# Reshaping a minibinder against TraL

The target is the bacterial conjugal transfer protein TraL, or possibly one domain of it: MNVIKYTISALLAVFVLSPSSGYSASQDACAIWICLPGGFPSGCSGAYSEFKKRIKKGRDPLPRLSSCTTGPNGEKVDGHYQLGYERFEPCDDGYVLRERSQGYRAIEGACYRQFCAPSQFQDNSSCQNYTAVLRPKPYYVKMWVNGDYLGQYFY

The starting design is an 88-residue minibinder: GLEEIEEFLKKAKGKDPESVFPEIIKLLREFLKDGGISNFSELLSVILNVIVLVRKYLRDDSKKGLISEEDFKEFLARLFRLALSRAQ

In silico complex, binder last:
Amino acid sequence: MNVIKYTISALLAVFVLSPSSGYSASQDACAIWICLPGGFPSGCSGAYSEFKKRIKKGRDPLPRLSSCTTGPNGEKVDGHYQLGYERFEPCDDGYVLRERSQGYRAIEGACYRQFCAPSQFQDNSSCQNYTAVLRPKPYYVKMWVNGDYLGQYFY
Amino acid sequence: GLEEIEEFLKKAKGKDPESVFPEIIKLLREFLKDGGISNFSELLSVILNVIVLVRKYLRDDSKKGLISEEDFKEFLARLFRLALSRAQ
């Protein structure tokens, strides 16, 4: 007998059907906390849909964890996230990224040899730069749970 | 419960991830089956605490048999499949 399986099904129905006097994040939104670090594997389609919808509407890509862990009998868990933007992948060791922006977005980037002179003589062959690699997914979420850093996840 | 999983993870440091992850999943499945988990908030809390425990005890302190980022992603996929199977 799978009591846990029945309990989970009942929980989903209760959350969906419950008359709410306050707001809690939807189950799909809350599942982003586990689906995003895994890259939205098979079975995370609801969470991924919610993730994309939140981004399209200009909202944070995931809810505050406190909106998800409101039950009186839940295990204590606390979490926070930081959002950011990195257009380019890091340069190789020994190189420094230089970005050229047009408007509020970086358009070009190059990785320059770290110890080359910044003068007009930088174009000698030992100081060749290379084109910085664009991130196809430049936005990120950094996540912490119970004060422990979980990771940085690009989207 | 979570104490049992934590005690296992303390002993698992330095062991191969392929031997560790199935046991964590087994222990978690037993906890979810036997425990009084009654709502999604509790399930999510348990899942996140397991993720944190794995990251805490299997983090690469240098090069000593700790999980890589790819191993961690594989574990998350296994963990999510467990959560889905419980929802059915």
């Amino acid at each position: 007998m799978n009591v846990i399986k029945y309990t989970i099904s009942a929980l989903l129905a209760v959350f969906v059907l419950s008359p709410s006097s306050g707001y809690s994040a939807s189950q799909d939104a809350c599942a982003i906390w586990i689906c995003l670090p895994g890259g939205f594997p098979s079975g995370c389609s609801g969470a991924y849909s919610e993730f994309k919808k939140r981004i399209k509407k200009g909202r944070d890509p995931l809810p505050r964890l406190s909106s998800c862990t409101t039950g009186p009998n839940g295990e204590k868990v606390d979490g926070h996230y930081q959002l950011g933007y990195e257009r380019f992948e890091p340069c190789d060791d020994g190189y420094v990224l230089r970005e050229r922006s047009q408007g509020y977005r970086a358009i070009e980037g190059a990785c320059y040899r770290q110890f080359c002179a910044p003068s007009q003589f930088q174009d000698n062959s030992s100081c060749q730069n290379y084109t910085a690699v664009l991130r196809p997914k430049p936005y990120y979420v950094k996540m912490w749970v119970n004060g422990d850093y979980l990771g940085q996840y690009f989207y | 419960g979570l104490e049992e999983i934590e005690e296992f993870l303390k002993k698992a440091k330095g062991k191969d991830p392929e031997s560790v992850f199935p046991e964590i999943i087994k222990l978690l499945r037993e906890f979810l089956k036997d425990g009084g988990i009654s709502n999604f908030s509790e399930l999510l809390s348990v899942i996140l605490n397991v993720i944190v425990l794995v990251r805490k005890y299997l983090r690469d302190d240098s090069k000593k048999g700790l999980i890589s980022e790819e191993d961690f992603k594989e574990f998350l996929a296994r963990l999510f499949r467990l959560a889905l199977s419980r929802a059915q």

The site on TraL includes a helical patch around Cys30, Trp33, Ile34 and Cys35, a loop running through Thr69 and Asn73, and strands carrying Val145 and Leu150. The binder meets it with helix 3, whose contacts run from Phe40 to Arg55, and with Leu76, Phe80 and Leu84 of helix 4.

All structures here are models, and their binding effects are computed rather than measured. Each mutant is built on the running best and compared with it.

## p.Phe40Gln/p.Asn49Ala

On binder helix 3, Phe40 rests against target Gln27, and Asn49 hydrogen-bonds to target Asn146. Incorporating these changes is predicted to reduce affinity sharply. No reliable binding pose emerges, so either the lost ring or the lost hydrogen bond could be responsible. The starting design stays.

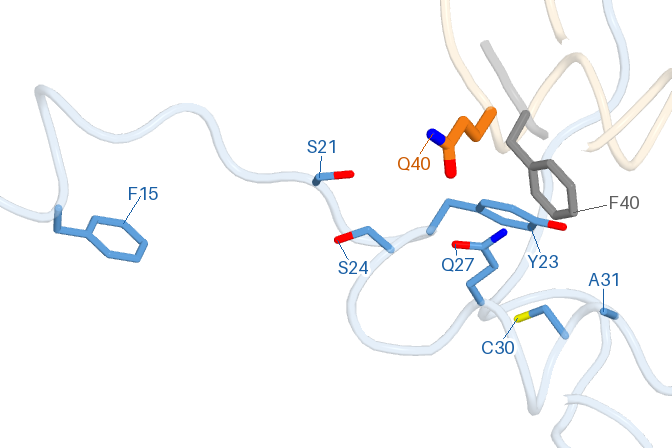
The p.Phe40Gln change near target Gln27, Cys30 and Ala31, with the old side chain gray, the new one orange and target residues blue. Here and below, any dashes link polar atoms that lie close in one sampled model; a bond that most other predictions lack is treated as absent in the text.

## p.Phe40Arg/p.Ile47Val

Phe40 changes again, now with the binder's Ile47, which touches target Ile34. The modelled interface becomes weaker. Val47 still reaches Ile34, but Arg40 finds no stable partner and the binder shifts. A flexible, charged side chain is probably a poor substitute for the ring. Neither change is kept.

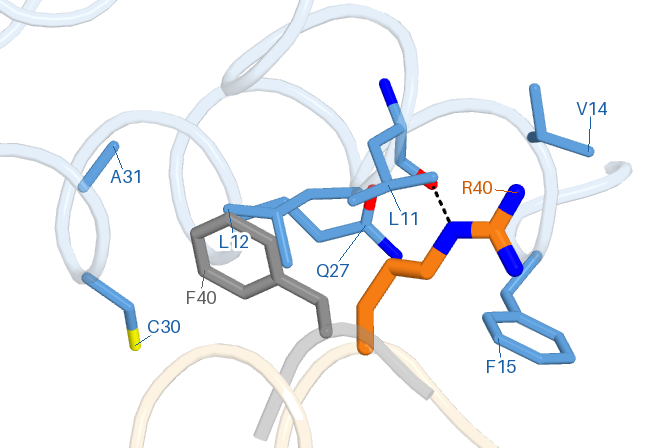
The p.Phe40Arg change near target Gln27, Cys30 and Ala31.

## p.Ala83Phe

Ala83, on binder helix 4, has no consistent contact with TraL. This mutant likely binds more tightly than the running best, according to the prediction. Phe83 reaches target Ile34, plausibly covering nonpolar surface that a methyl group cannot. Because the change comes alone, it earns the credit, and it is carried forward.

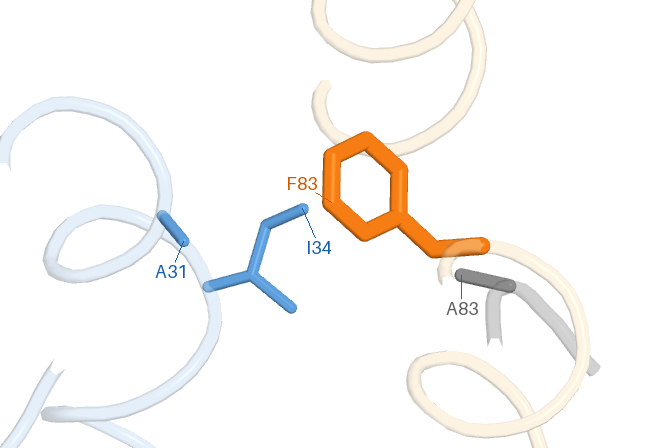
The p.Ala83Phe change beside target Ala31 and Ile34.

## p.Ser45Ala/p.Ala77Lys/p.Phe83Ala

The binder's Ser45 contacts target Val77, its Ala77 grazes target Pro41, and its Phe83 lies on target Ile34. For this mutant, predicted affinity declines. Ala45 adds target Thr69 and Lys77 settles against Pro41, but Ala83 hardly reaches Ile34. Undoing the previous gain is the likeliest cause, and the set is dropped.

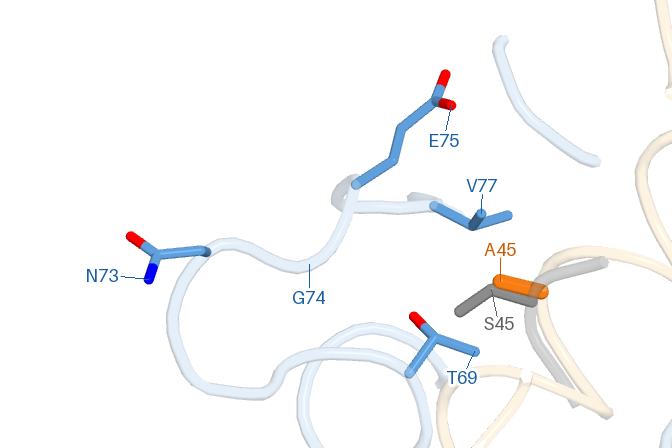
The p.Ser45Ala change near target Thr69 and Val77.

## p.Leu48Phe

Leu48, midway along binder helix 3, sits among target Trp33, Leu65 and Val77. Introducing phenylalanine gives no real shift in predicted binding. The ring also reaches target Ile34 and Val145, but the binder moves and loses hydrogen bonds to target Thr70 and Asn73. Extra packing may simply offset those losses. Leucine stays.

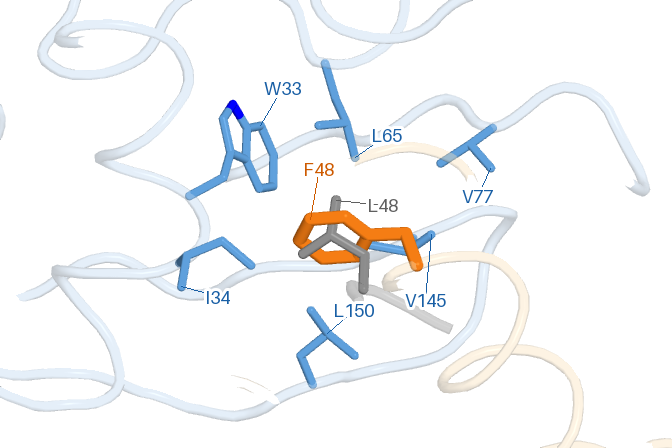
The p.Leu48Phe change among target Trp33, Ile34, Leu65, Val77 and Val145.

## p.Glu42Asp/p.Asn49Ile

The binder's Glu42 hydrogen-bonds to target Asn73, and its Asn49 to target Asn146 and the backbone of target Lys76. Incorporating this pair is not expected to alter affinity appreciably. Asp42 keeps the link to Asn73 and adds one to its backbone, while Ile49 trades hydrogen bonds for packing against target Val77. The bonds from position 49 thus appear replaceable. The running best is unchanged.

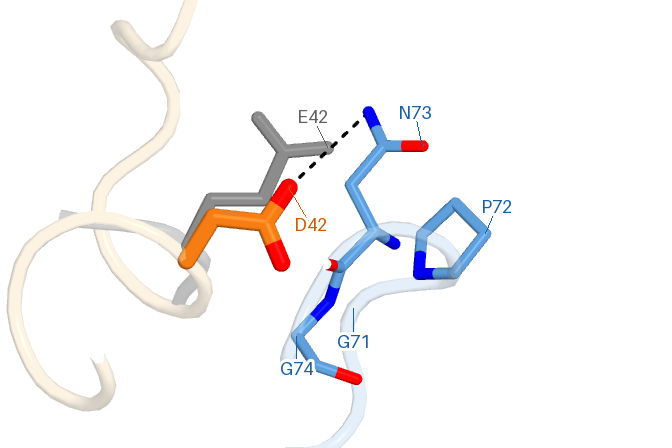
The p.Glu42Asp change beside target Pro72 and Asn73.

## p.Ser41Phe/p.Leu48Ser/p.Arg55Asn

The binder's Ser41 hydrogen-bonds to the backbone of target Cys68 and Thr70, and its Arg55 to that of target Leu150. Leu48 occupies the pocket by target Trp33. Under these changes, the predicted interface becomes much weaker, with no dependable pose. Crowding at 41, an underfilled pocket at 48 and shorter reach at 55 could each contribute. All are discarded.

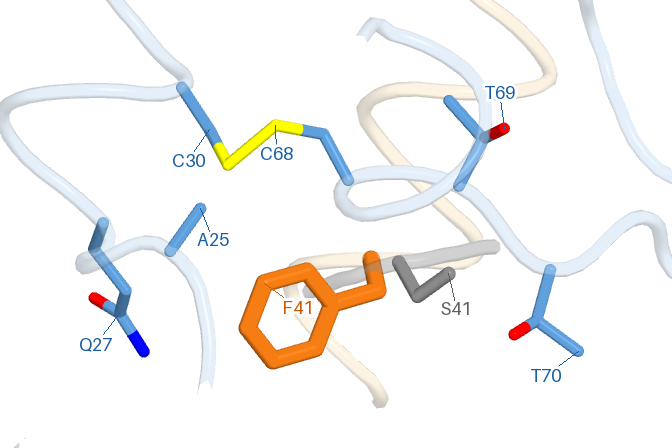
The p.Ser41Phe change near target Cys68, Thr69 and Thr70.

## p.Arg55Met/p.Lys73Asn/p.Phe80Trp

Binder Arg55 bonds to the target Leu150 backbone, binder Lys73 brushes target Pro37 and Gly38, and binder Phe80 covers target Ile34, Cys35 and Cys44. The prediction is a looser binder than the running best.

Met55 touches Leu150 without the hydrogen bond, and Asn73 on the binder meets Gly38. Trp80 spreads to target Ala31 and Gly43, bonding to the latter's backbone. Losing the arginine's bond may outweigh these additions, though no change is isolated. None is kept.

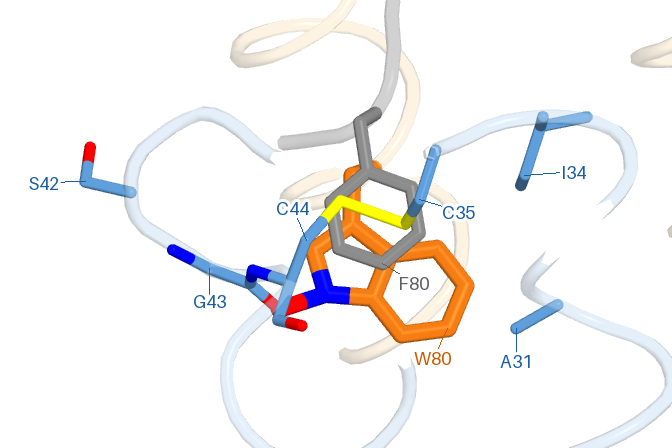
The p.Phe80Trp change near target Ile34, Cys35, Gly43 and Cys44.

## p.Leu48Asp/p.Phe80Leu

Binder Leu48 lies against target Trp33 and Leu65, and binder Phe80 against target Ile34 and Cys35. For this mutant, computed affinity declines steeply, and no convincing complex forms. Burying a carboxylate in a nonpolar pocket is costly, which makes Asp48 the main suspect. Both original residues remain.

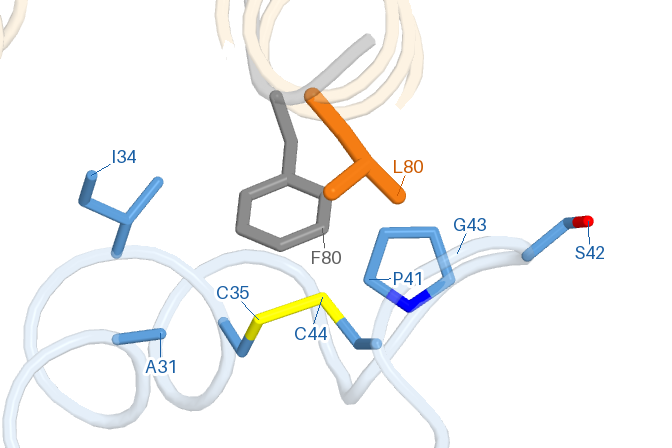
The p.Phe80Leu change, laid onto the earlier design's pose, near target Ile34, Cys35 and Cys44.

## p.Lys73Leu

The binder's Lys73 only skims target Pro37 and Gly38. Introducing leucine brings a decline in predicted binding. Leu73 is equally distant, while elsewhere the binder loses hydrogen bonds to target Thr70 and Asn73, and Phe80 leaves target Ile34. The local contacts do not explain these effects. Lysine stays.

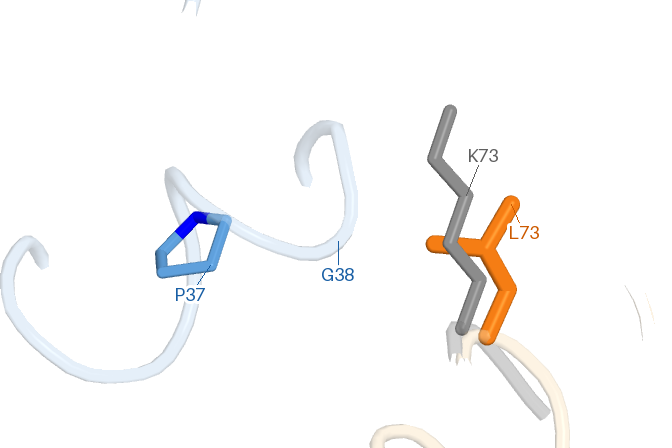
The p.Lys73Leu change beside target Pro37 and Gly38.

## p.Asn49Gln/p.Ile51Leu

Binder Asn49 bonds to target Asn146 and the target Lys76 backbone, while binder Ile51 touches target Leu150. Incorporating these changes is predicted to boost affinity.

Gln49 retains the Asn146 bond, Leu51 retains Leu150, and the binder's Val52 now reaches Leu150 too. Binder Leu44 and Ser45 gain packing, although bonds to target Lys76, Thr70 and Asn73 disappear. Helix 3 may be seating more snugly. The pair shares the credit and enters the running best.

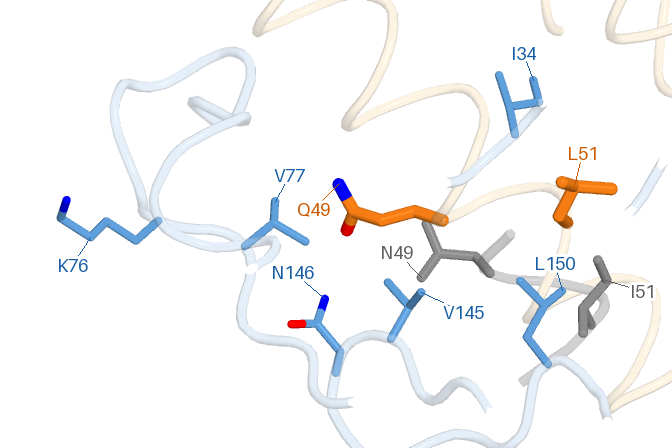
The p.Asn49Gln/p.Ile51Leu changes near target Val77, Asn146 and Leu150.

## p.Ser41Asp/p.Leu48Tyr/p.Leu84Asn

Binder Ser41 contacts target Cys68 and Thr69, binder Leu48 fills the pocket by target Trp33, and binder Leu84 rests on target Gly43. The computed interface becomes far weaker, and the pose cannot be established. Since phenylalanine is tolerated at 48, a buried hydroxyl is a likelier problem there than the ring. Asp41 and Asn84 may also contribute. The mutant is set aside.

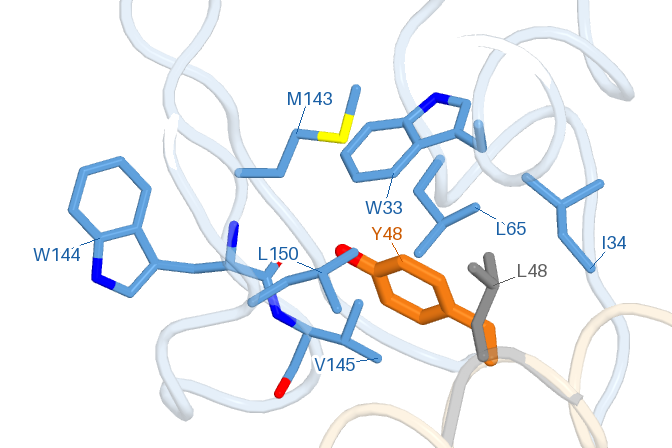
The p.Leu48Tyr change, laid onto the earlier design's pose, among target Trp33, Ile34, Leu65 and Val145.

## p.Phe72Trp/p.Phe80Gln/p.Phe83Leu

Binder Phe72 grazes target Leu150 and Tyr153. Binder Phe80 spans target Ile34, Cys35, Pro41, Gly43 and Cys44, while Phe83 has no persistent contact in the current model. This mutant is predicted to be about on par with the running best.

Trp72 engages Leu150, Leu83 touches Ile34, and Gln80 keeps Ile34 and Pro41 while bonding to the Ile34 backbone. Position 80 evidently need not be aromatic, perhaps because these gains compensate. The changes are not adopted.

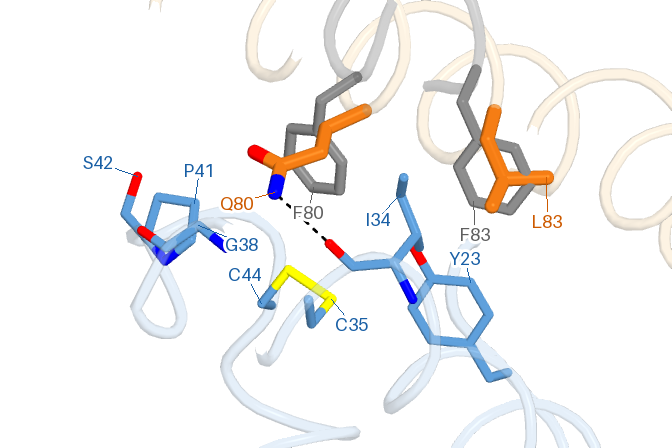
The p.Phe80Gln/p.Phe83Leu changes near target Ile34, Cys35 and Pro41.

## p.Gln49Glu/p.Leu51Gly/p.Leu76Val

The binder's Gln49 bonds to target Asn146, its Leu51 touches target Leu150, and its Leu76 covers target Pro37 and Gly38. For this mutant, predicted affinity declines. Glu49 and Gly51 scarcely reach TraL, Val76 loses Gly38, and the salt bridge from binder Lys56 to target Asp148 breaks. Reduced packing probably matters, and glycine may also destabilize the helix. The running best stands.

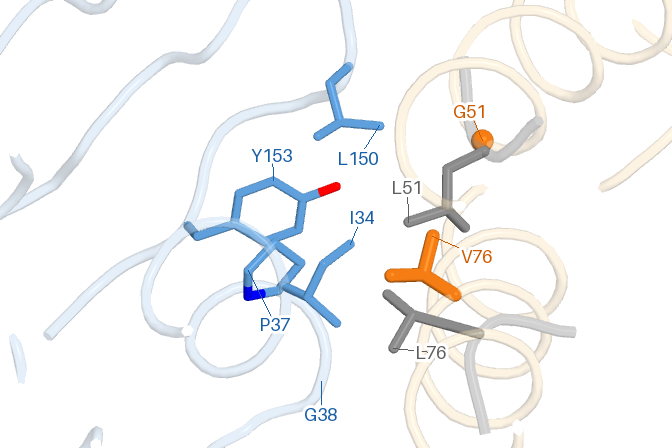
The p.Leu51Gly/p.Leu76Val changes near target Pro37, Gly38 and Leu150.

## p.Ser41Pro/p.Glu42Val/p.Ile47Val

Binder Ser41 bonds to the target Cys68 backbone and touches target Thr69. Binder Glu42 skirts target Thr70 through Pro72, and binder Ile47 meets target Ile34. Introducing these changes gives an improvement in predicted binding.

Pro41 on the binder keeps Thr69 and forms a backbone-to-backbone hydrogen bond with Thr70. Val42 lies against Thr70 and Pro72, and Val47 keeps Ile34, although Gln49 loses its bond to target Asn146. Proline often suits the first turn of a helix, and with valine it may fit this loop more closely. All three changes are carried forward, their individual effects unresolved.

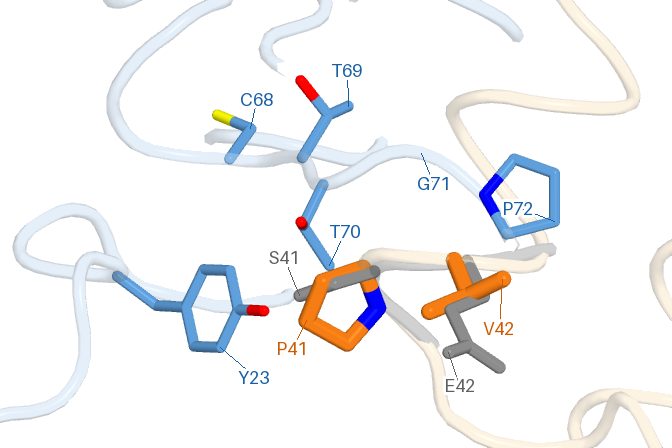
The p.Ser41Pro/p.Glu42Val changes beside target Thr69, Thr70 and Pro72.

## p.Phe80Val/p.Phe83His

Both binder phenylalanines contact target Ile34, and Phe80 also touches target Cys35, Pro41 and Cys44. Incorporating these changes is predicted to reduce affinity greatly. Val80 loses Ile34 and Cys35, while His83 merely brushes target Gln27. Unlike the glutamine and leucine tried here earlier, neither reaches Ile34, which may explain the difference. The phenylalanines stay.

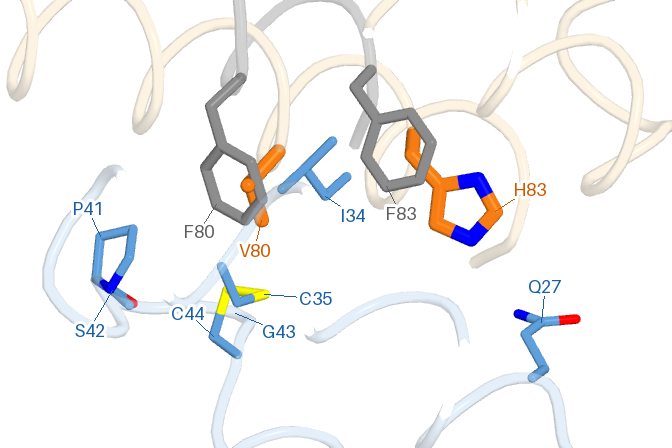
The p.Phe80Val/p.Phe83His changes near target Gln27, Ile34, Cys35 and Pro41.

## The best design and what TraL favors

The best design carries p.Ser41Pro/p.Glu42Val/p.Ile47Val/p.Asn49Gln/p.Ile51Leu/p.Ala83Phe. It has a confidently modelled interface and is predicted to bind far better than the start.

Its sequence is: GLEEIEEFLKKAKGKDPESVFPEIIKLLREFLKDGGISNFPVLLSVVLQVLVLVRKYLRDDSKKGLISEEDFKEFLARLFRLFLSRAQ

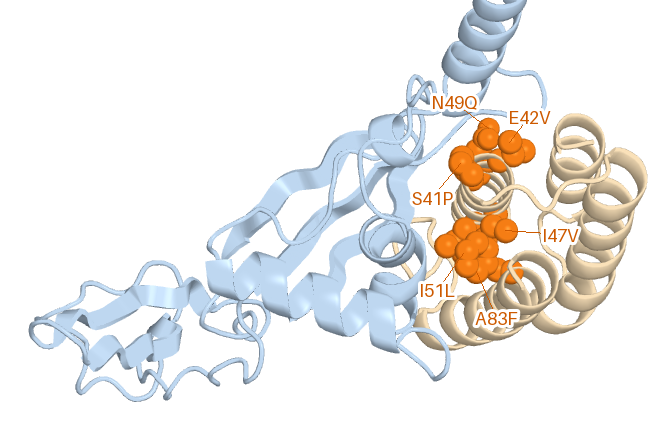
The whole final complex, with TraL pale blue, the binder pale orange and the side chains that differ from the start as orange spheres.

The predictions favor nonpolar cover for target Ile34, supplied by binder positions 44, 47, 48, 80 and 83. Position 48 suits leucine or phenylalanine. Phenylalanine at 83 is the only isolated gain, and it also serves at 40 and 80, although a glutamine at 80 and leucine at 83 are tolerated alongside Trp72.

Around this core, the models favor compact Pro41 and Val42 against the target's Thr69 to Pro72 loop, an uncharged Gln49, Leu51 and Val52 on target Leu150, and Leu76 over target Pro37 and Gly38. Arg55 and Lys56 supply polar links to the target's Leu150 backbone and Asp148.

The predictions discourage polar replacements at binder positions 40 and 48, glycine at 51, leucine at 73, and changes at 80 and 83 that together uncover target Ile34. Most of these cautions come from combined changes, so they are inferences. Added contacts alone do not ensure better predicted binding, especially when existing hydrogen bonds are lost in exchange.